# Design review: a helical minibinder for a DUF1836 protein

The starting design was a 63-residue minibinder that laid two helices against a DUF1836 domain-containing protein from Galactobacillus timonensis. All structures and binding outcomes described here were computed by a prediction model, not measured.

Target sequence, possibly one domain of the protein: MTEMMKVELPEYREIPDVGLYLDQAVKYINGILELYPDLQVTGSMLSNYVKLKIVPRGSHKMYSRDQIVMFLFVALAKPVLSMEQIRMTFELLEKNSPADWYRWFSDFLAGKTVDEKSSACEEKILLQKIVTGVLQKLELDQYFAEVKNRSETTEEETKAA

Starting design: MDEPEVNRHYDAAQRGFARLWQANLSGAVDPEEFGRRLSEYLALMLRLRRMRRERRARMAALQ

Co-folded model of the target and the binder:
């Protein structure tokens, strides 16, 4: 009954480390997040994140793996963080490689612990808090979708009666 | 296709893409062909990821 919500992201090394054009980035991100209709992105949304200086500008209209992982973070975090909070998060993560903080983020979303020999650092603690909020928001979305379905079913049964 | 087979295809696709990327860096593949093959690779990776996820869900339901 009490299944924990989990989100599975690709491993950092699985993400293409080449230039993706904007439409390719959109298709790739939306494919990764296909189970979550409310998290889908558009080209305009990704362009806006660059315009707001939340994600670095691409080179020659192409986006690197590090920009893709930042877009994934924004897509997942946007329901629970303001754009300013997302910008502040990237600033706090700046001293870490994207490979490292993405791995922590991805592991937390999958319900894994980042344990081994990791010491708790401010960045890992922040990412853990953000992921907790993200997963709770997704669970709430699912809860209210189920409530809406019950109401629609009851209305149909009452009308048929 | 069972999950070990899906994982083998997934791993093979990743290795194939690594080779494609190296060929692009060396100039052995023209830019238009690289773009087309990249799009095909992305579609394949997403499909294999979906198949693996669906297989895992079926196995979990049998437990």

The binder's first helix placed Y10 and Q14 against target E14, and F17 and W21 against target loop residue V18. Along the second helix, L38, Y41, L42 and L46 covered a strip formed by target P16, L20, Q24, Y28, G31 and I32, while S39 hydrogen-bonded to target Q24. Farther on, binder R49 reached the backbone of target E8 and I32, and R50 and R53 formed salt bridges with target E34.

Each trial was compared with the baseline, meaning the best design up to that point.

## The second helix, from target L35 to the V18 loop

Trial 1 combined Y10F and L46Y, and predicted binding was greatly reduced. Binder Y10 had rested on target E14, and L46 on target Y28, G31 and I32, but the variant could not be placed reliably. Either the missing hydroxyl at position 10 or the larger ring at position 46 could have been responsible.

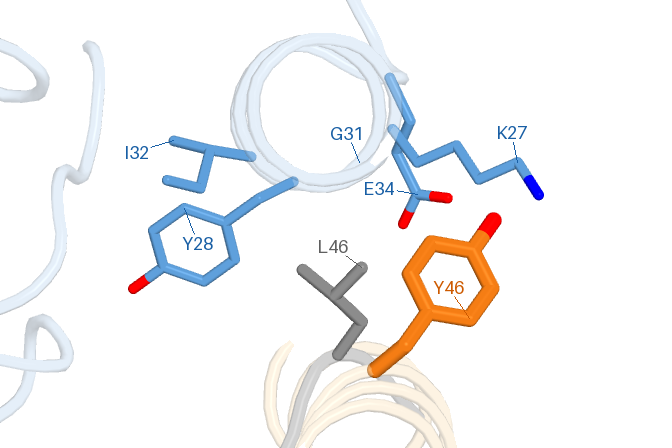
L46Y, laid onto the earlier design's pose near target Y28, G31 and I32, with the old side chain gray, the new one orange and target residues blue. The close-ups each come from a single predicted structure, whose polar contacts are dashed; a bond that most other predictions lack is treated as absent in the text.

Trial 2 paired L46V with R53K and gave a large predicted loss. Valine has less reach than the leucine that lay over target Y28, G31 and I32. Lysine keeps the charge of binder R53, which paired with target E34, but offers fewer hydrogen bonds. With no dependable pose, the two effects could not be separated.

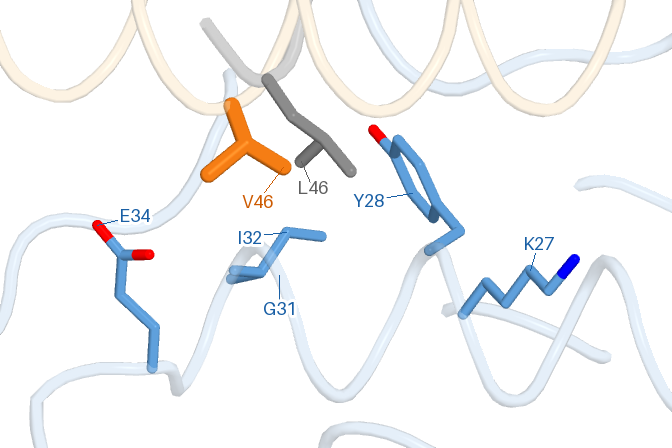
L46V beside target Y28, G31 and I32.

In trial 3, R53H alone was predicted to weaken binding. The arginine had bridged to target E34 and leaned on target L35. A shorter, mostly uncharged histidine would plausibly do both jobs less well, although the variant's placement was uncertain.

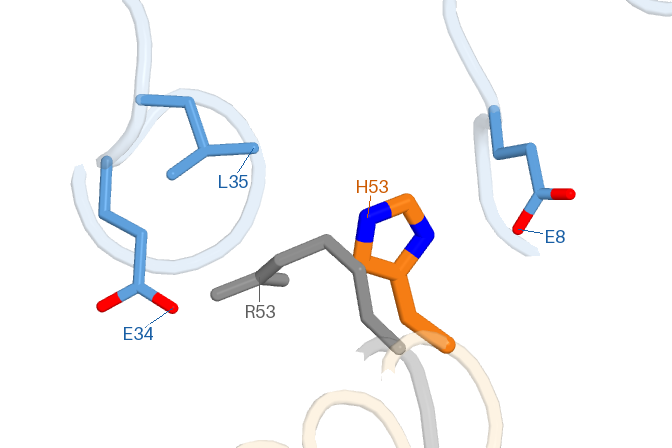
R53H near target E8, E34 and L35.

Trial 4, F34Y, improved predicted binding and became the baseline. The phenylalanine had only grazed target V18, whereas the tyrosine also brushed target G19, Y21 and M62. The added hydroxyl may have suited this loop edge by giving the ring a polar tip, though such light contacts explain little.

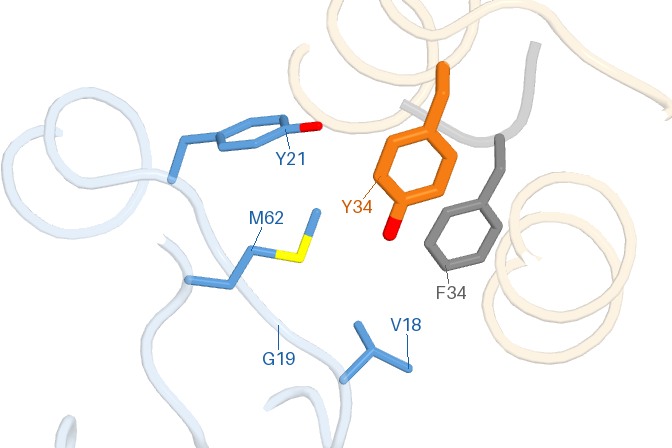
F34Y among target V18, G19, Y21 and M62.

Trial 5 introduced M45R, which was expected to make a much weaker binder. The methionine had sat on target P16; the arginine instead lay against target E14 and hydrogen-bonded to its backbone. Binder Y10 lost contact with that glutamate, and binder G35 and S39 lost their hydrogen bonds to target Q24. A long, charged side chain at this nonpolar contact apparently disturbed both helices.

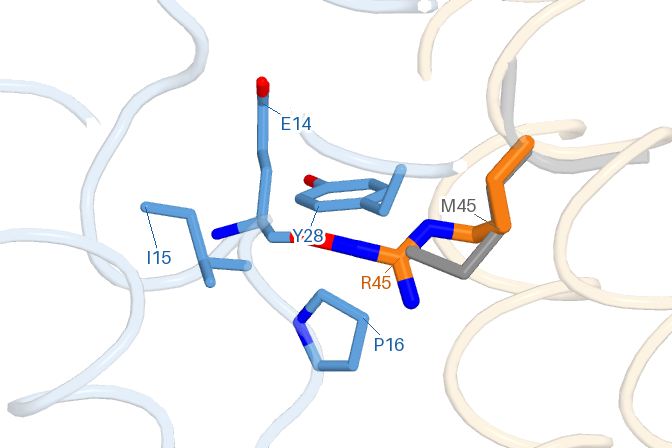
M45R beside target E14, P16 and Y28.

## Target E14 and its surroundings

Trial 6, Q14L, produced a large predicted gain and was carried forward with F34Y. The glutamine had hydrogen-bonded to the backbone of target R13 and E14, while the leucine simply nestled against target E14. Elsewhere, binder W21 gained contact with target G19, and binder Y34 formed a hydrogen bond to that glycine's backbone. A nonpolar residue here may have let the binder settle better along the loop.

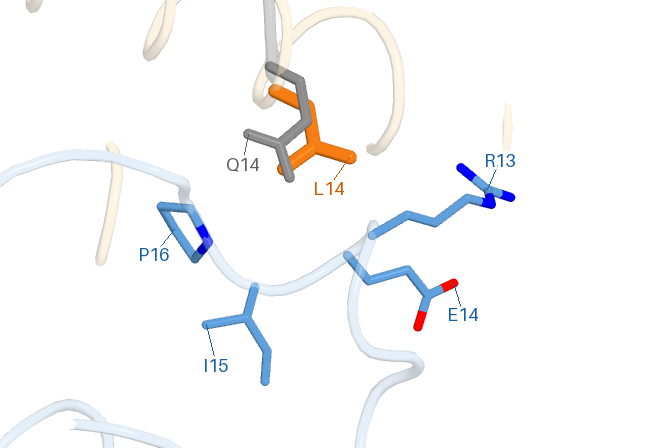
Q14L next to target R13, E14 and P16.

With R52W in trial 7, predicted binding was sharply reduced. Binder R52 had formed a salt bridge with target E14 in the baseline, and the tryptophan found no lasting contact in its place. The loss of that charge pair was a likely contributor.

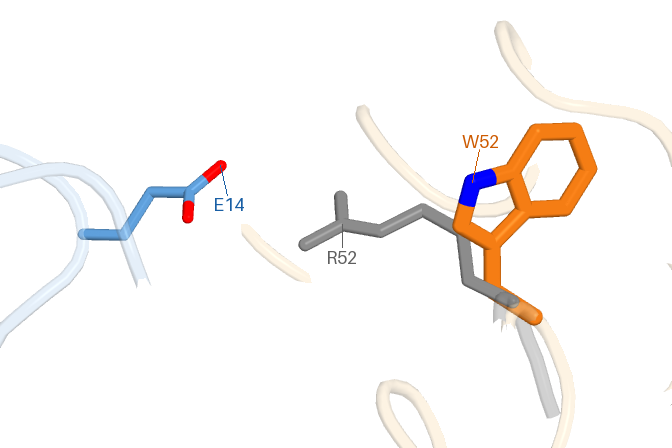
R52W with target E14.

Trial 8, Y10K, was predicted to weaken binding greatly. The lysine made a salt bridge with target E14 but gave up the tyrosine's hydrogen bond to its backbone. Despite new contacts from binder Y41, M45 and R49, the hold on the loops loosened: binder W21 left target G19 and M62, and binder Y34 lost its bond to target G19. The tyrosine seemed to position the binder in a way that an opposite charge could not.

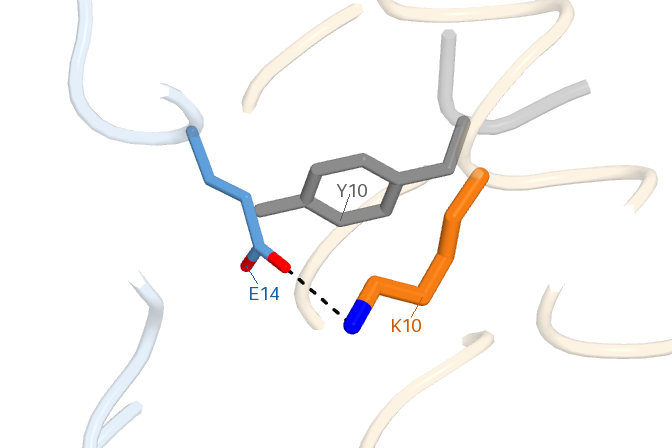
Y10K with target E14.

Trial 9 made the replacement R52A and gave a predicted loss. Alanine, like tryptophan, lost the salt bridge to target E14 and held no steady contact, which supports a role for the charge. The contacts did not explain why tryptophan cost more.

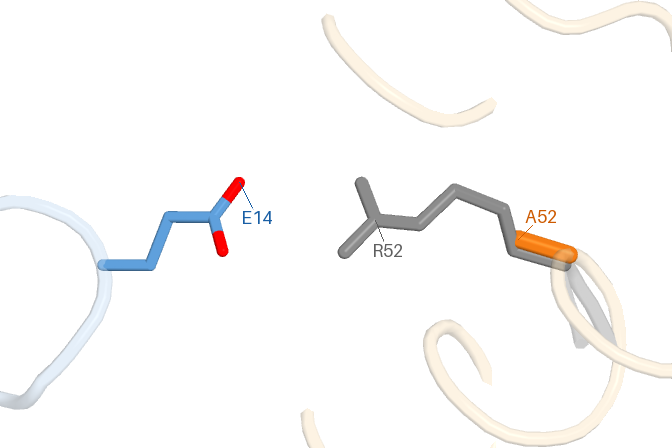
R52A with target E14.

Trial 10 joined L14N and R49M, and the result was expected to be a far weaker binder. The asparagine only skimmed target R13, where the leucine had rested on target E14. The methionine stayed on target I32 but lacked the arginine's contact with target L9 and its hydrogen bond to the backbone of target E8. Binder Y10 also lost its backbone bond to target E14, and binder M45 left target P16. Neither replacement could be singled out.

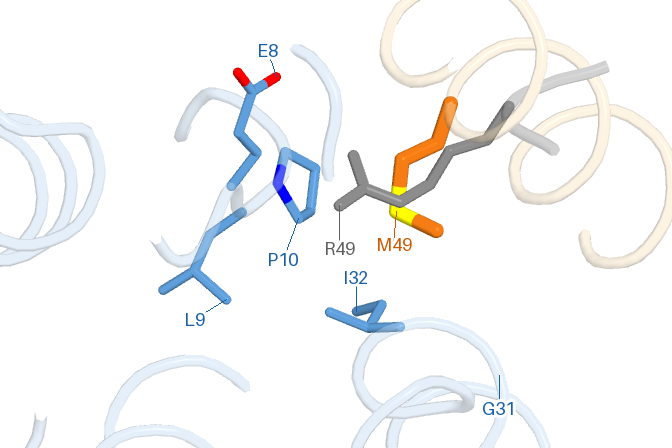
R49M near target E8, L9 and I32.

## The nonpolar strip from target P16 to I32

In trial 11, W21T with L46Y brought a large predicted loss. Binder W21 had spanned target V18, G19 and M62, a surface too broad for threonine, and no trustworthy pose emerged. L46Y had also appeared in trial 1, but never alone, so its own cost remained unknown.

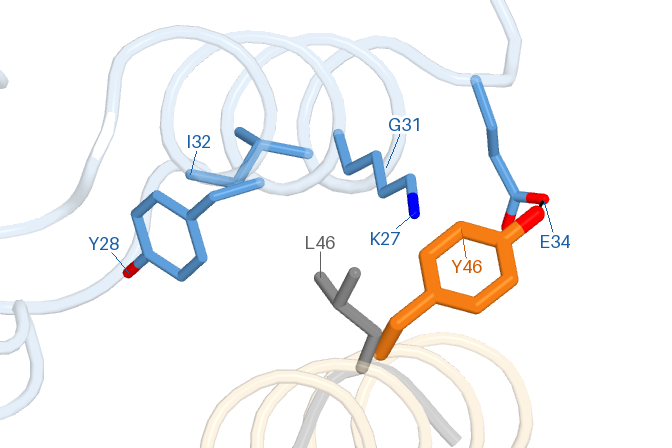
L46Y beside target K27, Y28, G31 and I32.

Trial 12 combined L38A and M45L; predicted binding was greatly improved, and both entered the baseline. Binder L38 had pressed on target L20 and Q24, whereas the alanine scarcely reached Q24. The new L45 kept the methionine's contact with target P16. Binder L14 now met that proline too, and R49 hydrogen-bonded to the backbone of target I32, although binder Y34 lost contact with target Y21. Less bulk at 38 may have eased the fit, or a less flexible residue at 45 may have steadied it; the trial did not distinguish these.

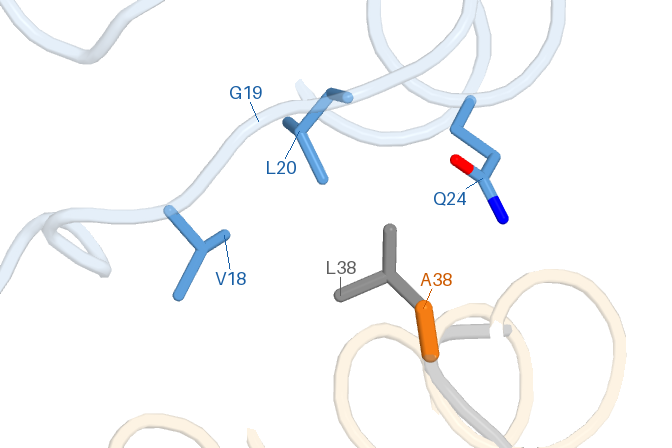
L38A near target V18, G19, L20 and Q24.

Trial 13, L46H, left predicted binding about the same and was not kept. The histidine stayed on target G31 but traded contact with target Y28 and I32 for contact and a hydrogen bond with target E34. Binder R49 lost its bonds to the target backbone. The new polar interaction may have offset these losses, so leucine did not appear indispensable.

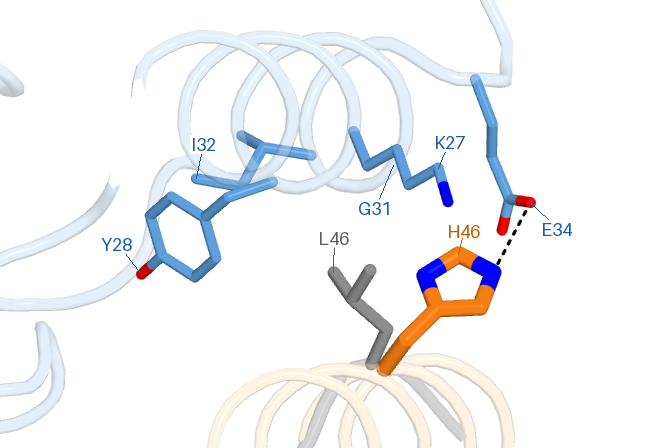
L46H among target Y28, G31, I32 and E34.

Trial 14, F17D with L46V, was predicted to weaken binding severely. Binder F17 had covered target P16 and V18, and the variant had no reliable placement. Aspartate would put a charge on that nonpolar patch, close to target D17. However, L46V also featured in the predicted loss of trial 2 and could have contributed.

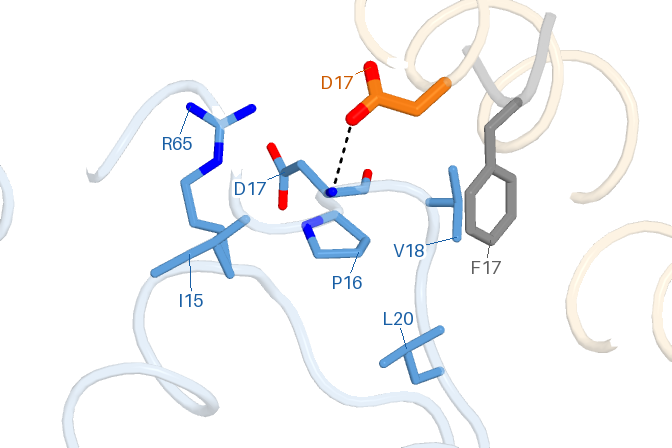
F17D beside target P16, D17, V18 and L20.

## The outer surface and the edges at target R13 and Q24

Predicted binding was essentially unchanged by R55W in trial 15. Neither side chain made a persistent contact with the target, consistent with a position outside the interface. The baseline kept its arginine.

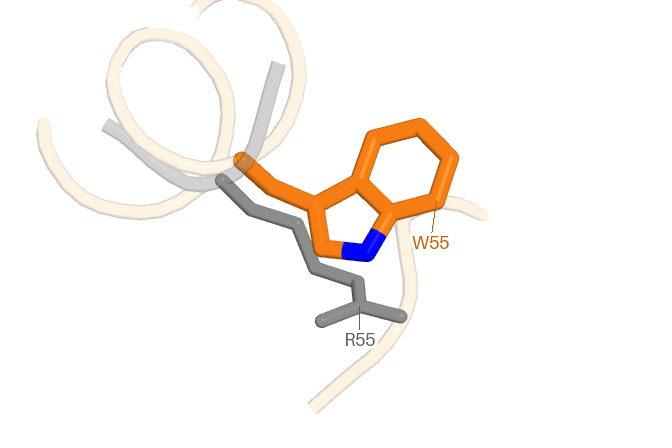
R55W, with no target residue close enough to be drawn.

Trial 16, D11E, gave no clear predicted gain or loss and was set aside. Both acids formed a salt bridge with target R13, suggesting that this pairing tolerated the extra length. Binder R49 lost its hydrogen bond to the backbone of target I32 without evident cost.

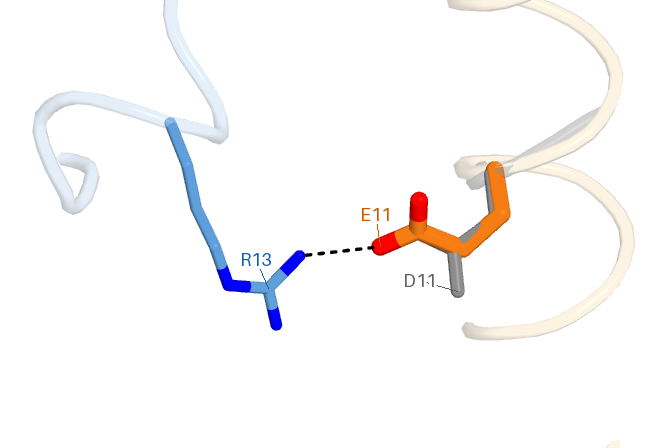
D11E with target R13.

In trial 17, the S39F variant was expected to bind about as well as the baseline, which stayed in place. The serine's hydrogen bond to target Q24 gave way to a ring lying across target D23, Q24 and K27, and binder L42 also reached that lysine. The broader contact may have roughly repaid the lost bond.

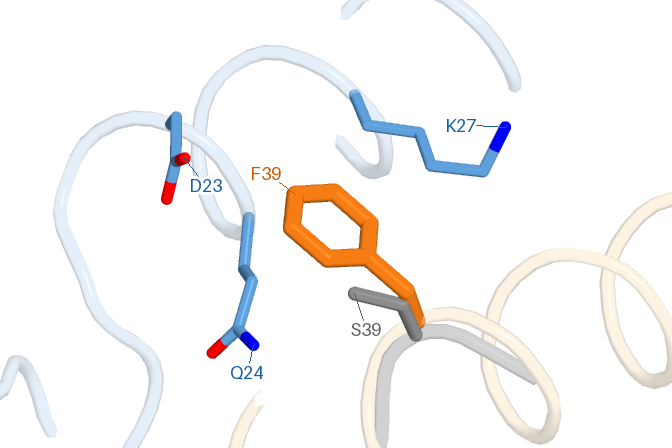
S39F beside target D23, Q24 and K27.

Trial 18, S39W, likewise left predicted binding little changed and was not adopted. The tryptophan gave up the same hydrogen bond and covered target D23, Q24 and K27, while binder L46 gained contact with target K27. A still larger ring offered no apparent advantage.

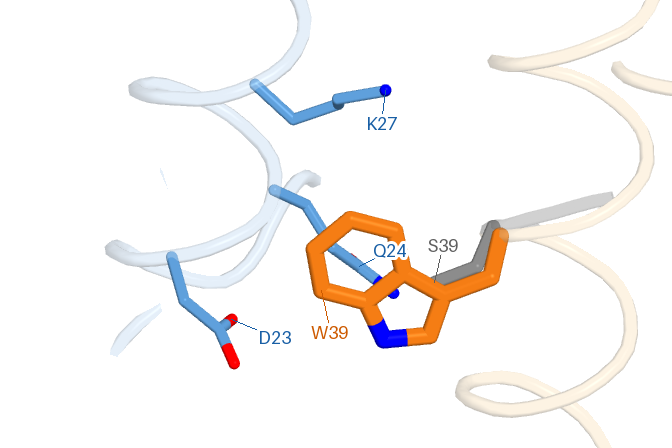
S39W beside target D23, Q24 and K27.

## The whole interface

The highest-ranked design in the series was that of trial 12, carrying Q14L, F34Y, L38A and M45L. It was expected to be a much stronger binder than the start, and its interface was modelled with confidence.

Final design: MDEPEVNRHYDAALRGFARLWQANLSGAVDPEEYGRRASEYLALLLRLRRMRRERRARMAALQ

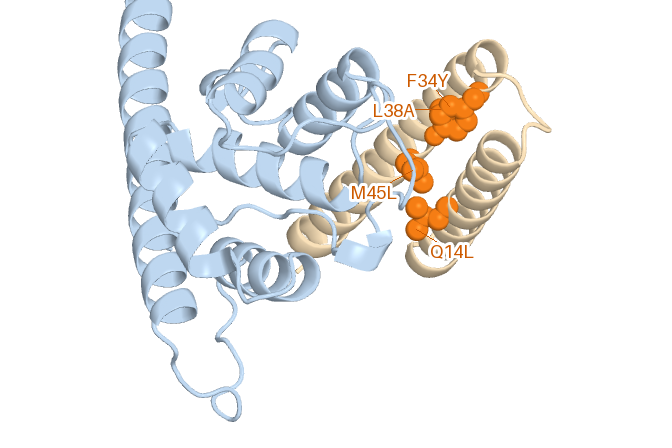
The whole final complex, with the target pale blue, the binder pale orange and the side chains that differ from the start as orange spheres.

The predictions favored nonpolar cover for target P16 and V18, supplied by binder L14, F17, W21 and L45, with a tyrosine at binder position 34 to reach the backbone of target G19. Alanine at 38 and leucine at 45 were supported only as a pair. Binder L42 and L46 extended the cover over target Y28 toward I32, although histidine was tolerated at 46.

Around that strip, the predictions favored binder Y10 against the backbone of target E14, and arginines at 52 and 53 to pair with target E14 and E34, respectively. Binder R49 and R50 added polar contacts but were never tested alone. There was latitude at binder position 11 for either acid, at 39 for serine or a large aromatic, and at 55 for tryptophan.

The predictions argued against lysine at binder position 10, arginine at 45, a return to glutamine at 14, and removing the positive charge at 52 or 53. Small polar replacements for binder F17 or W21, and tyrosine or valine at 46, also looked risky, though that evidence came only from paired replacements.